Scientist: The target is the ABM domain-containing protein from Pseudomonadota, and the binder is a 74-residue minibinder.
Target sequence: MAVTEIVRLRPAEGVDEETFLAASEVFEQDYVRHRQGFIRRTLLRGDDGDWAVIVDWATITDAEASMAAFPTDAASAPFKAVLDPATFEMKRYVVERIFEPS
Starting binder: NKEEKKQKPERPVAIIAIKVDQAAAAIIKKIRKHHHHHHHNKKVEKEEQKAKAIALSIKKLAVRLMFILKKIID

In silico complex, binder last:
Amino acid sequence: MAVTEIVRLRPAEGVDEETFLAASEVFEQDYVRHRQGFIRRTLLRGDDGDWAVIVDWATITDAEASMAAFPTDAASAPFKAVLDPATFEMKRYVVERIFEPS
Amino acid sequence: NKEEKKQKPERPVAIIAIKVDQAAAAIIKKIRKHHHHHHHNKKVEKEEQKAKAIALSIKKLAVRLMFILKKIID
């Protein structure tokens, strides 16, 4: 079954928006899009310095494998370096329904 | 009967990995800033590689520890 991961995060202190966006793009290019079952990654910017990432996976196994490799994979280290660990939250949801436009 | 389904160690391990990689990046930035004022050399590359290797070792240990703790809680 397809799953959606919702990640809440903020840039680390002193990391400007341009640096954060560049690191997120490299992380997508070098890590995320090569993962088995990857469908889509959406980076969202909130009004008050909150950011969110939505990642869609084909199966829960694919999402779990990606997160299991995330701590130690070298391609993810530059992105982890620009995150505020105190604000990092992740939840995974089973996709129950998708409603498309006509 | 189990009280709750056992939790995956993904989130705590991810947070530890973020902290470790941020610390490693700060150390590497200091090394590079010093050598921006001096000629680049093999010693600088070795120190950067050592910081990255230590960070990786800590992250691997965190993964192992969280699985051990999960088993104990279970």
């Amino acid at each position: 079954m397809a799953v959606t991961e919702i990640v809440r995060l903020r840039p680390a202190e002193g990391v400007d928006e341009e640096t954060f966006l560049a690191a997120s793009e490299v992380f997508e290019q070098d890590y995320v899009r090569h993962r088995q079952g990857f469908i889509r990654r959406t980076l969202l910017r909130g009004d008050d310095g909150d950011w969110a990432v939505i990642v869609d996976w084909a199966t829960i196994t694919d999402a779990e494998a990606s997160m299991a490799a995330f701590p130690t994979d070298a391609a993810s280290a530059p992105f982890k370096a620009v995150l505020d660990p105190a604000t990092f939250e992740m939840k995974r949801y089973v996709v129950e329904r998708i409603f498309e436009p006509s | 009967n189990k009280e709750e389904k056992k939790q995956k160690p993904e989130r705590p391990v991810a947070i530890i990995a973020i902290k470790v990689d941020q610390a490693a990046a700060a150390i590497i930035k200091k090394i590079r800033k010093h050598h921006h004022h001096h000629h680049h050399n093999k010693k600088v590359e070795k120190e950067e590689q050592k910081a990255k290797a230590i960070a990786l070792s800590i992250k691997k240990l965190a993964v192992r520890l969280m699985f051990i703790l999960k088993k104990i809680i279970d």
Every structure and every verdict here is computed, and no experiment stands behind any of them. The first candidate carries two mutations in the binder, K19->E on helix 1 and K59->F on helix 2. How does it fare?

Colleague: It is disfavored by the calculation, so the starting design remains the best design so far. Originally, binder K19 rests against target P85, while K59 sits near target K80, where two positive charges repel. The new pair gets no reliable docked position, so its contacts can't be read. Removing the repulsion at K59 might have looked useful, and the old contacts don't explain why the pair loses.

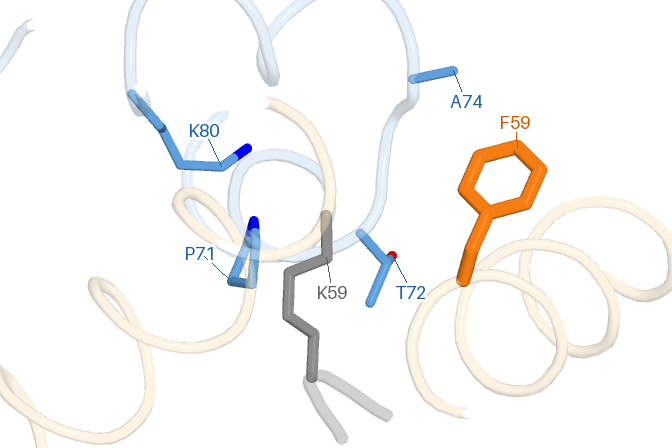
Binder K59->F, with the old side chain gray, the new one orange and target residues P71, T72, A74 and K80 blue, laid onto the earlier design's pose. Throughout, dashed lines are the polar contacts of just the one model drawn; only those that persist from model to model count as bonds in the text.

Scientist: The next candidate changes two helix 1 residues, R11->H and Q22->W. What happens?

Colleague: Predicted binding is weaker, and neither mutation is kept. Before the change, R11 lies along target E89 and Q22 against target A81. The model can't place the variant with confidence. Tryptophan is far bulkier than glutamine and may not fit where Q22 sat, but R11->H changes at the same time, so the blame can't be assigned.

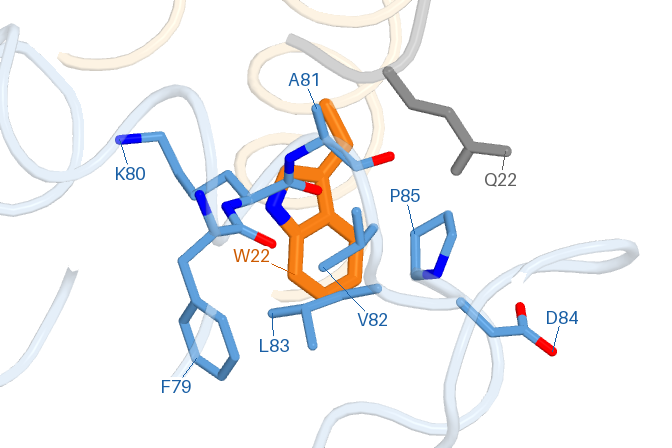
Binder Q22->W near target residues F79, K80, A81, V82, L83, D84 and P85, laid onto the earlier design's pose.

Scientist: Now A14->L with A17->S, both on helix 1.

Colleague: This pair is predicted to improve binding, and both mutations carry forward into a new best design so far. A14 touches only target F70, whereas L14 reaches M67, F70 and F88. A17 packs against P71 and K80; S17 stays on P71 and adds hydrogen bonds to the P71 backbone and to K80. Nearby, R11 gains a salt bridge with target E89. A likely reason is that leucine's larger greasy side chain covers more of a greasy patch, though the serine arrives with it.

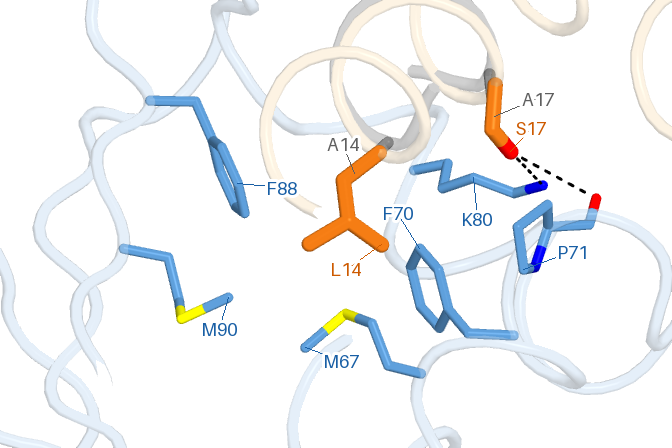
Binder A14->L and A17->S with target residues M67, F70, P71, K80, F88 and M90.

Scientist: On that design, three helix 1 mutations together: R11->L, I18->A and Q22->E.

Colleague: The modelled interface deteriorates badly, so none is adopted. In the best design so far, R11 bonds to the F88 backbone and pairs with E89, I18 packs among K80, L83, P85 and F88, and Q22 bonds to the backbone of K80 and L83. No trustworthy pose emerges for the triple change. Alanine at 18 probably gives up much of the greasy contact, but the other two mutations may share the cost.

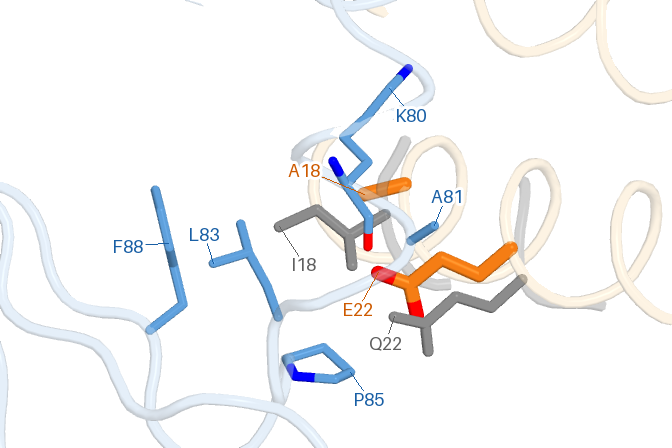
Binder I18->A and Q22->E near target residues K80, A81, L83, P85 and F88, laid onto the earlier design's pose.

Scientist: And P9->V, L14->F and D21->Q, again all on helix 1?

Colleague: The calculation disfavors this one by a wide margin, and the best design so far is unchanged. P9 has no steady contact with the target. L14 holds M67, F70 and F88, and D21 forms a salt bridge with target K80. The variant's docking is too uncertain to show what replaces them. Glutamine has no charge to offer K80, which is one plausible cost among three mutations.

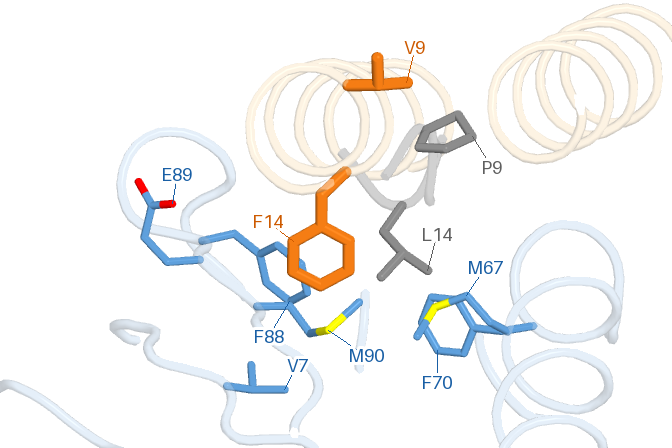
Binder L14->F and P9->V near target residues V7, M67, F70, F88, E89 and M90, laid onto the earlier design's pose.

Scientist: What about V13->E and I18->L on helix 1, with K60->N on helix 2?

Colleague: Predicted binding is essentially unchanged, so the best design so far stays in place. E13 only grazes target P71, where V13 packs properly. L18 keeps all four of isoleucine's partners, K80, L83, P85 and F88, and position 60 remains at the edge of T72 either way. E10 loses its salt bridge with target R92, while R11 gains one with target E64. Leucine and isoleucine are similar in size and greasiness, which probably explains the easy swap at 18.

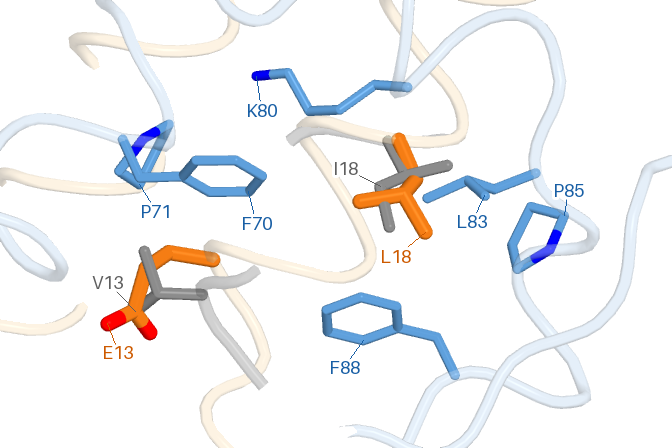
Binder I18->L and V13->E with target residues F70, P71, K80, L83, P85 and F88.

Scientist: Two helix 2 mutations next: L56->N and K59->F.

Colleague: Together they are expected to hurt binding severely, and they are dropped. L56 packs on target T72, and K59 lies on P71 while staying close to K80's like charge. The prediction offers no dependable contacts for the new residues. Asparagine is polar and a poorer greasy partner than leucine, so L56->N may contribute. K59->F has now appeared in two losing pairs, never alone.

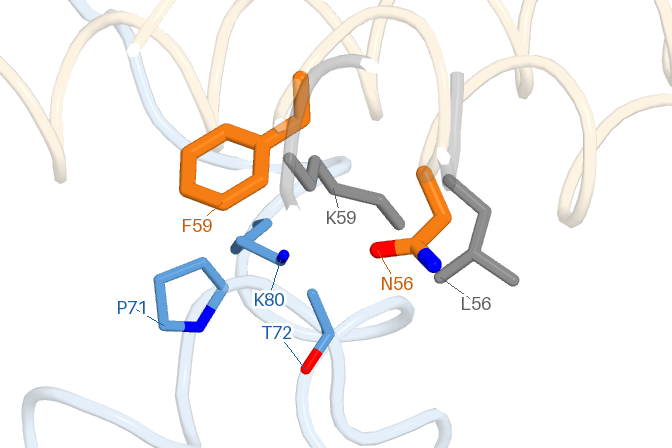
Binder K59->F and L56->N with target residues P71, T72 and K80.

Scientist: Then I27->Q on helix 1 and H36->G in the loop between the helices.

Colleague: Predicted binding is much weaker, and the best design so far holds. Neither I27 nor H36 has a steady target contact to lose, so the interface itself doesn't explain the result. One possibility is that a polar glutamine in place of a greasy isoleucine unsettles the binder's own packing. The variant has no well-defined docked position that could test the idea.

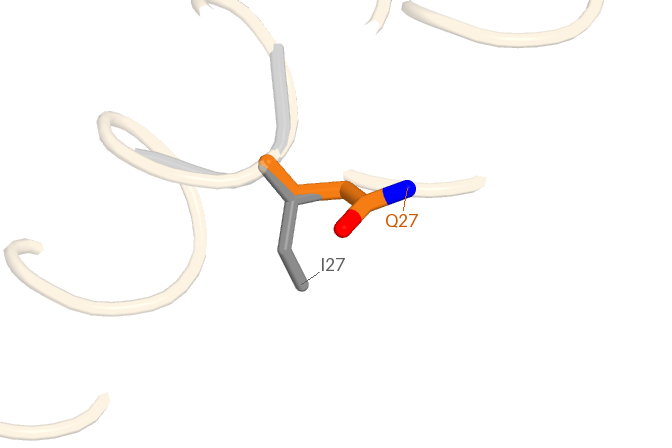
Binder I27->Q, laid onto the earlier design's pose, with no target residue close enough to be drawn.

Scientist: The next candidate combines P9->V on helix 1 with A51->V and K60->R on helix 2.

Colleague: The modelled interface improves greatly, and all three mutations join L14 and S17 in the new best design so far. Oddly, the mutated positions barely change their contacts: 9 and 51 still have none that are steady, and 60 still just brushes T72. The visible gain is at Q7, which now packs on target R92 and bonds to its backbone, while K70 loses a salt bridge with E64. Valine lacks proline's restriction on helix hydrogen bonding, so a better-formed helix 1 is possible, but nothing separates the three.

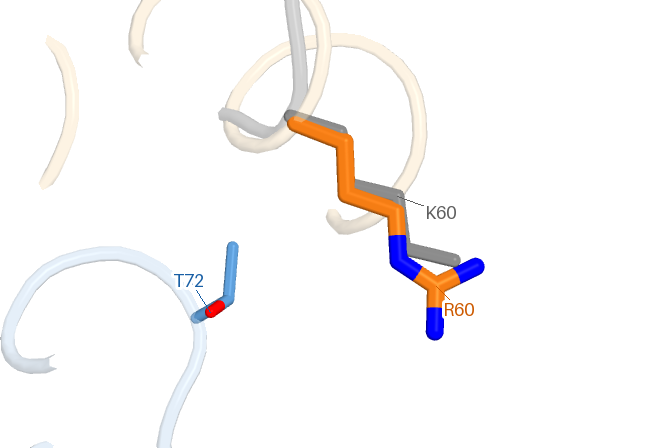
Binder K60->R with target residue T72.

Scientist: From there, Q7->F on helix 1 and M66->K on helix 2.

Colleague: Binding is predicted to be far worse, so Q7 and M66 stay. F7 does find neighbors, packing on M67, F88, E89 and M90, but Q7's bond to the R92 backbone is gone. K66 has no steady contact, where M66 packed on M67 and A68. E10 also loses its salt bridge with R92. Putting a charged lysine where a greasy methionine met greasy residues is a likely cost, though Q7->F may add to it.

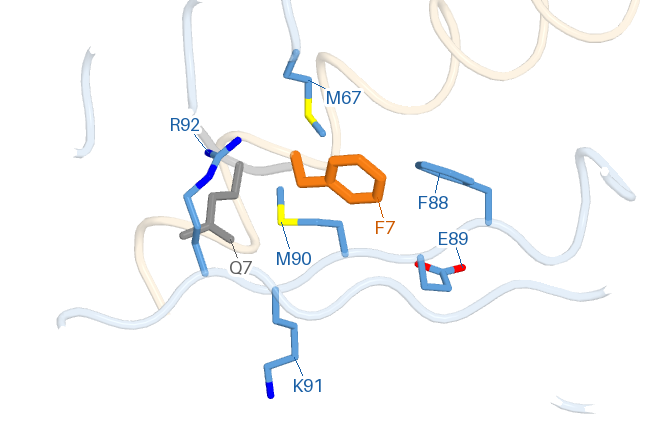
Binder Q7->F with target residues M67, F88, E89, M90, K91 and R92.

Scientist: Two more on helix 1: R11->M and I15->V.

Colleague: The calculation sees little difference, and the best design so far is retained. R11's bond to the F88 backbone disappears, but M11 packs on F88 and E89 instead. V15, a shorter side chain, only skims P85 and F88, where I15 packed on both. V13 also loses its contact with P71. Methionine's greasy contact may offset the lost hydrogen bond.

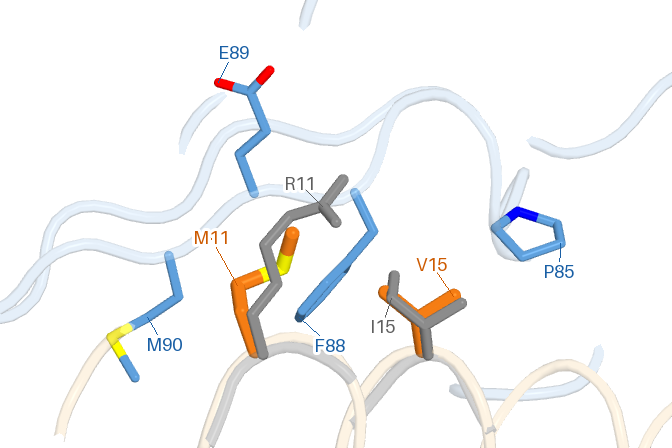
Binder R11->M and I15->V with target residues P85, F88, E89 and M90.

Scientist: Helix 2 again, with K52->E and K59->A.

Colleague: This pair is predicted to impair binding heavily, and it isn't kept. K52 has no steady target contact, while K59 packs on P71 near K80. The variant can't be docked convincingly. Alanine is too short to replace all of lysine's reach, yet the larger phenylalanine at 59 also sat in losing pairs, so size alone isn't the rule. The contacts leave this result largely unexplained.

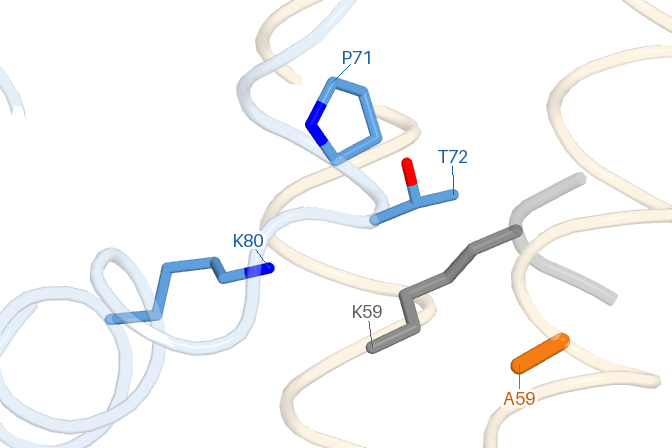
Binder K59->A near target residues P71, T72 and K80, laid onto the earlier design's pose.

Scientist: How about E10->D and R11->P on helix 1, plus L56->V on helix 2?

Colleague: Predicted binding is much weaker, and the best design so far remains. E10 packs on M67 and pairs with R92, despite sitting near the like charge of E64; R11 bonds to the F88 backbone, and L56 packs on T72. No firm pose is available for the replacements. Proline inside a helix tends to disrupt it, which makes R11->P a plausible culprit, but the other two can't be cleared.

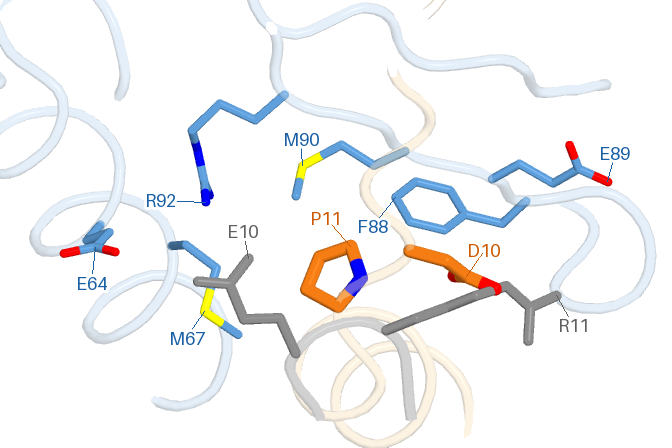
Binder E10->D and R11->P near target residues E64, M67, F88, E89, M90 and R92, laid onto the earlier design's pose.

Scientist: Next, S17->A on helix 1 and K46->R on helix 2.

Colleague: The prediction hardly moves, so S17 and K46 are left alone. A17 still packs on P71 but gives up serine's hydrogen bonds to the P71 backbone and K80. Position 46 has no steady target contact before or after, and V13 loses its packing on P71. Serine's hydrogen bonds are probably worth little overall here, unless K46->R hides their loss.

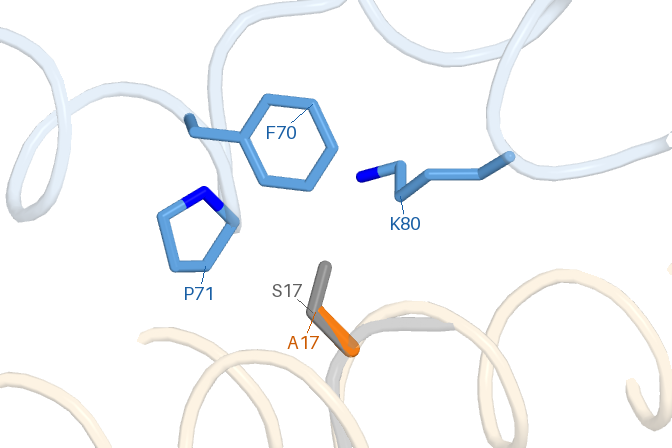
Binder S17->A with target residues F70, P71 and K80.

Scientist: And L14->G with K19->I, both on helix 1?

Colleague: The modelled interface deteriorates sharply, and neither mutation is accepted. In the best design so far, L14 packs on M67, F70, F88 and M90, and K19 lies on P85. The variant yields no pose to rely on. Glycine has no side chain to fill that greasy site, a likely loss, although K19->I could also matter.

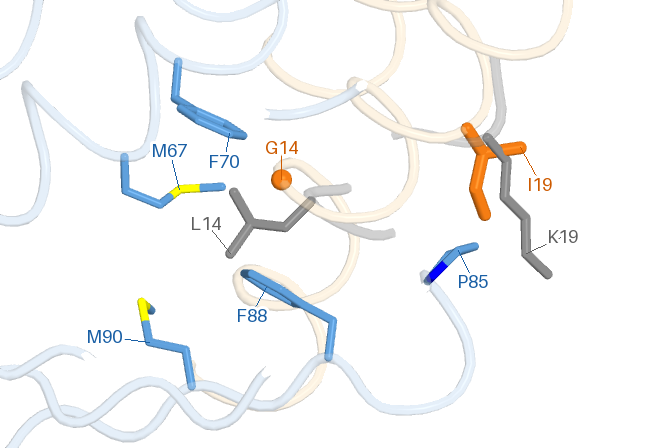
Binder L14->G and K19->I near target residues M67, F70, P85, F88 and M90, laid onto the earlier design's pose.

Scientist: Then Q7->E, R11->K and L14->F, all on helix 1.

Colleague: This candidate is expected to hurt binding, and the best design so far survives. E7 keeps its bond to the R92 backbone, and K11 forms a salt bridge with E89. F14 still meets M67, F70 and F88 but loses M90, while I15 loses P85 and I18 loses F88. Phenylalanine's rigid ring may suit the site less well than leucine, though three mutations share the result.

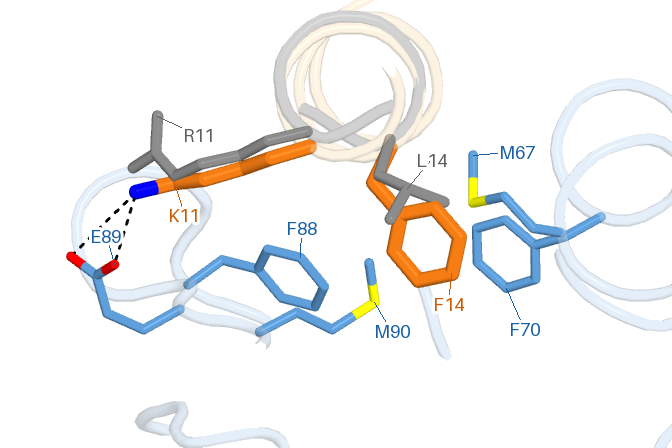
Binder L14->F and R11->K with target residues M67, F70, F88, E89 and M90.

Scientist: Which design stands at the end?

Colleague: The one with P9->V, A14->L, A17->S, A51->V and K60->R, whose predicted binding is far stronger than the starting design's.
Final binder: NKEEKKQKVERPVLIISIKVDQAAAAIIKKIRKHHHHHHHNKKVEKEEQKVKAIALSIKRLAVRLMFILKKIID

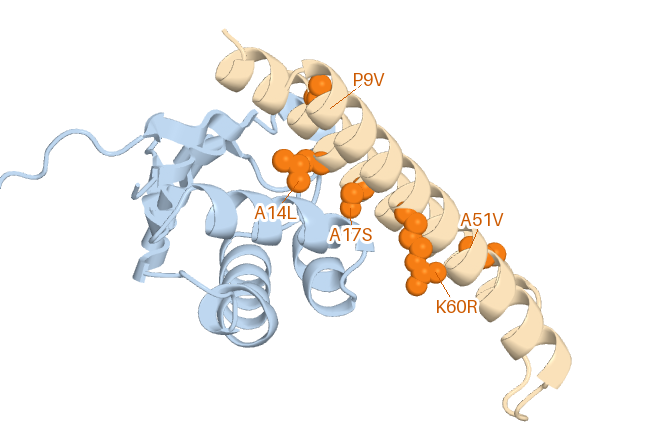
The whole final complex, with the target pale blue, the binder pale orange and the side chains that differ from the start shown as orange spheres.

Scientist: So what does this target want from a binder?

Colleague: The predictions favor a greasy stripe on helix 1. Position 14 wants leucine, which meets M67, F70, F88 and M90; glycine and phenylalanine there appear only in losing candidates. Position 18 wants isoleucine or leucine, against K80, L83, P85 and F88, and alanine is a risk.

Scientist: And the charged and polar positions?

Colleague: Around the stripe, D21 pairs with K80 and E10 with R92, so acids suit those spots, although E10's bridge was once lost without a net penalty. Q7 suits the R92 backbone, and its replacements fared badly in company. Position 17 should stay small, with serine and alanine about equal. Position 11 accepts methionine, while histidine, leucine, lysine and proline there all came in losing groups.

Scientist: What about helix 2?

Colleague: Keep M66 greasy against M67 and A68, and keep L56 and K59, since every replacement tried at those two sat in a losing candidate. The helix 1 positions 13 and 15 look more forgiving. The main things to avoid are a charge at 66, lost bulk at 14 or 18, and proline in mid-helix, each inferred from grouped mutations. The large gain from V9, V51 and R60 belongs to the trio until each is tried alone.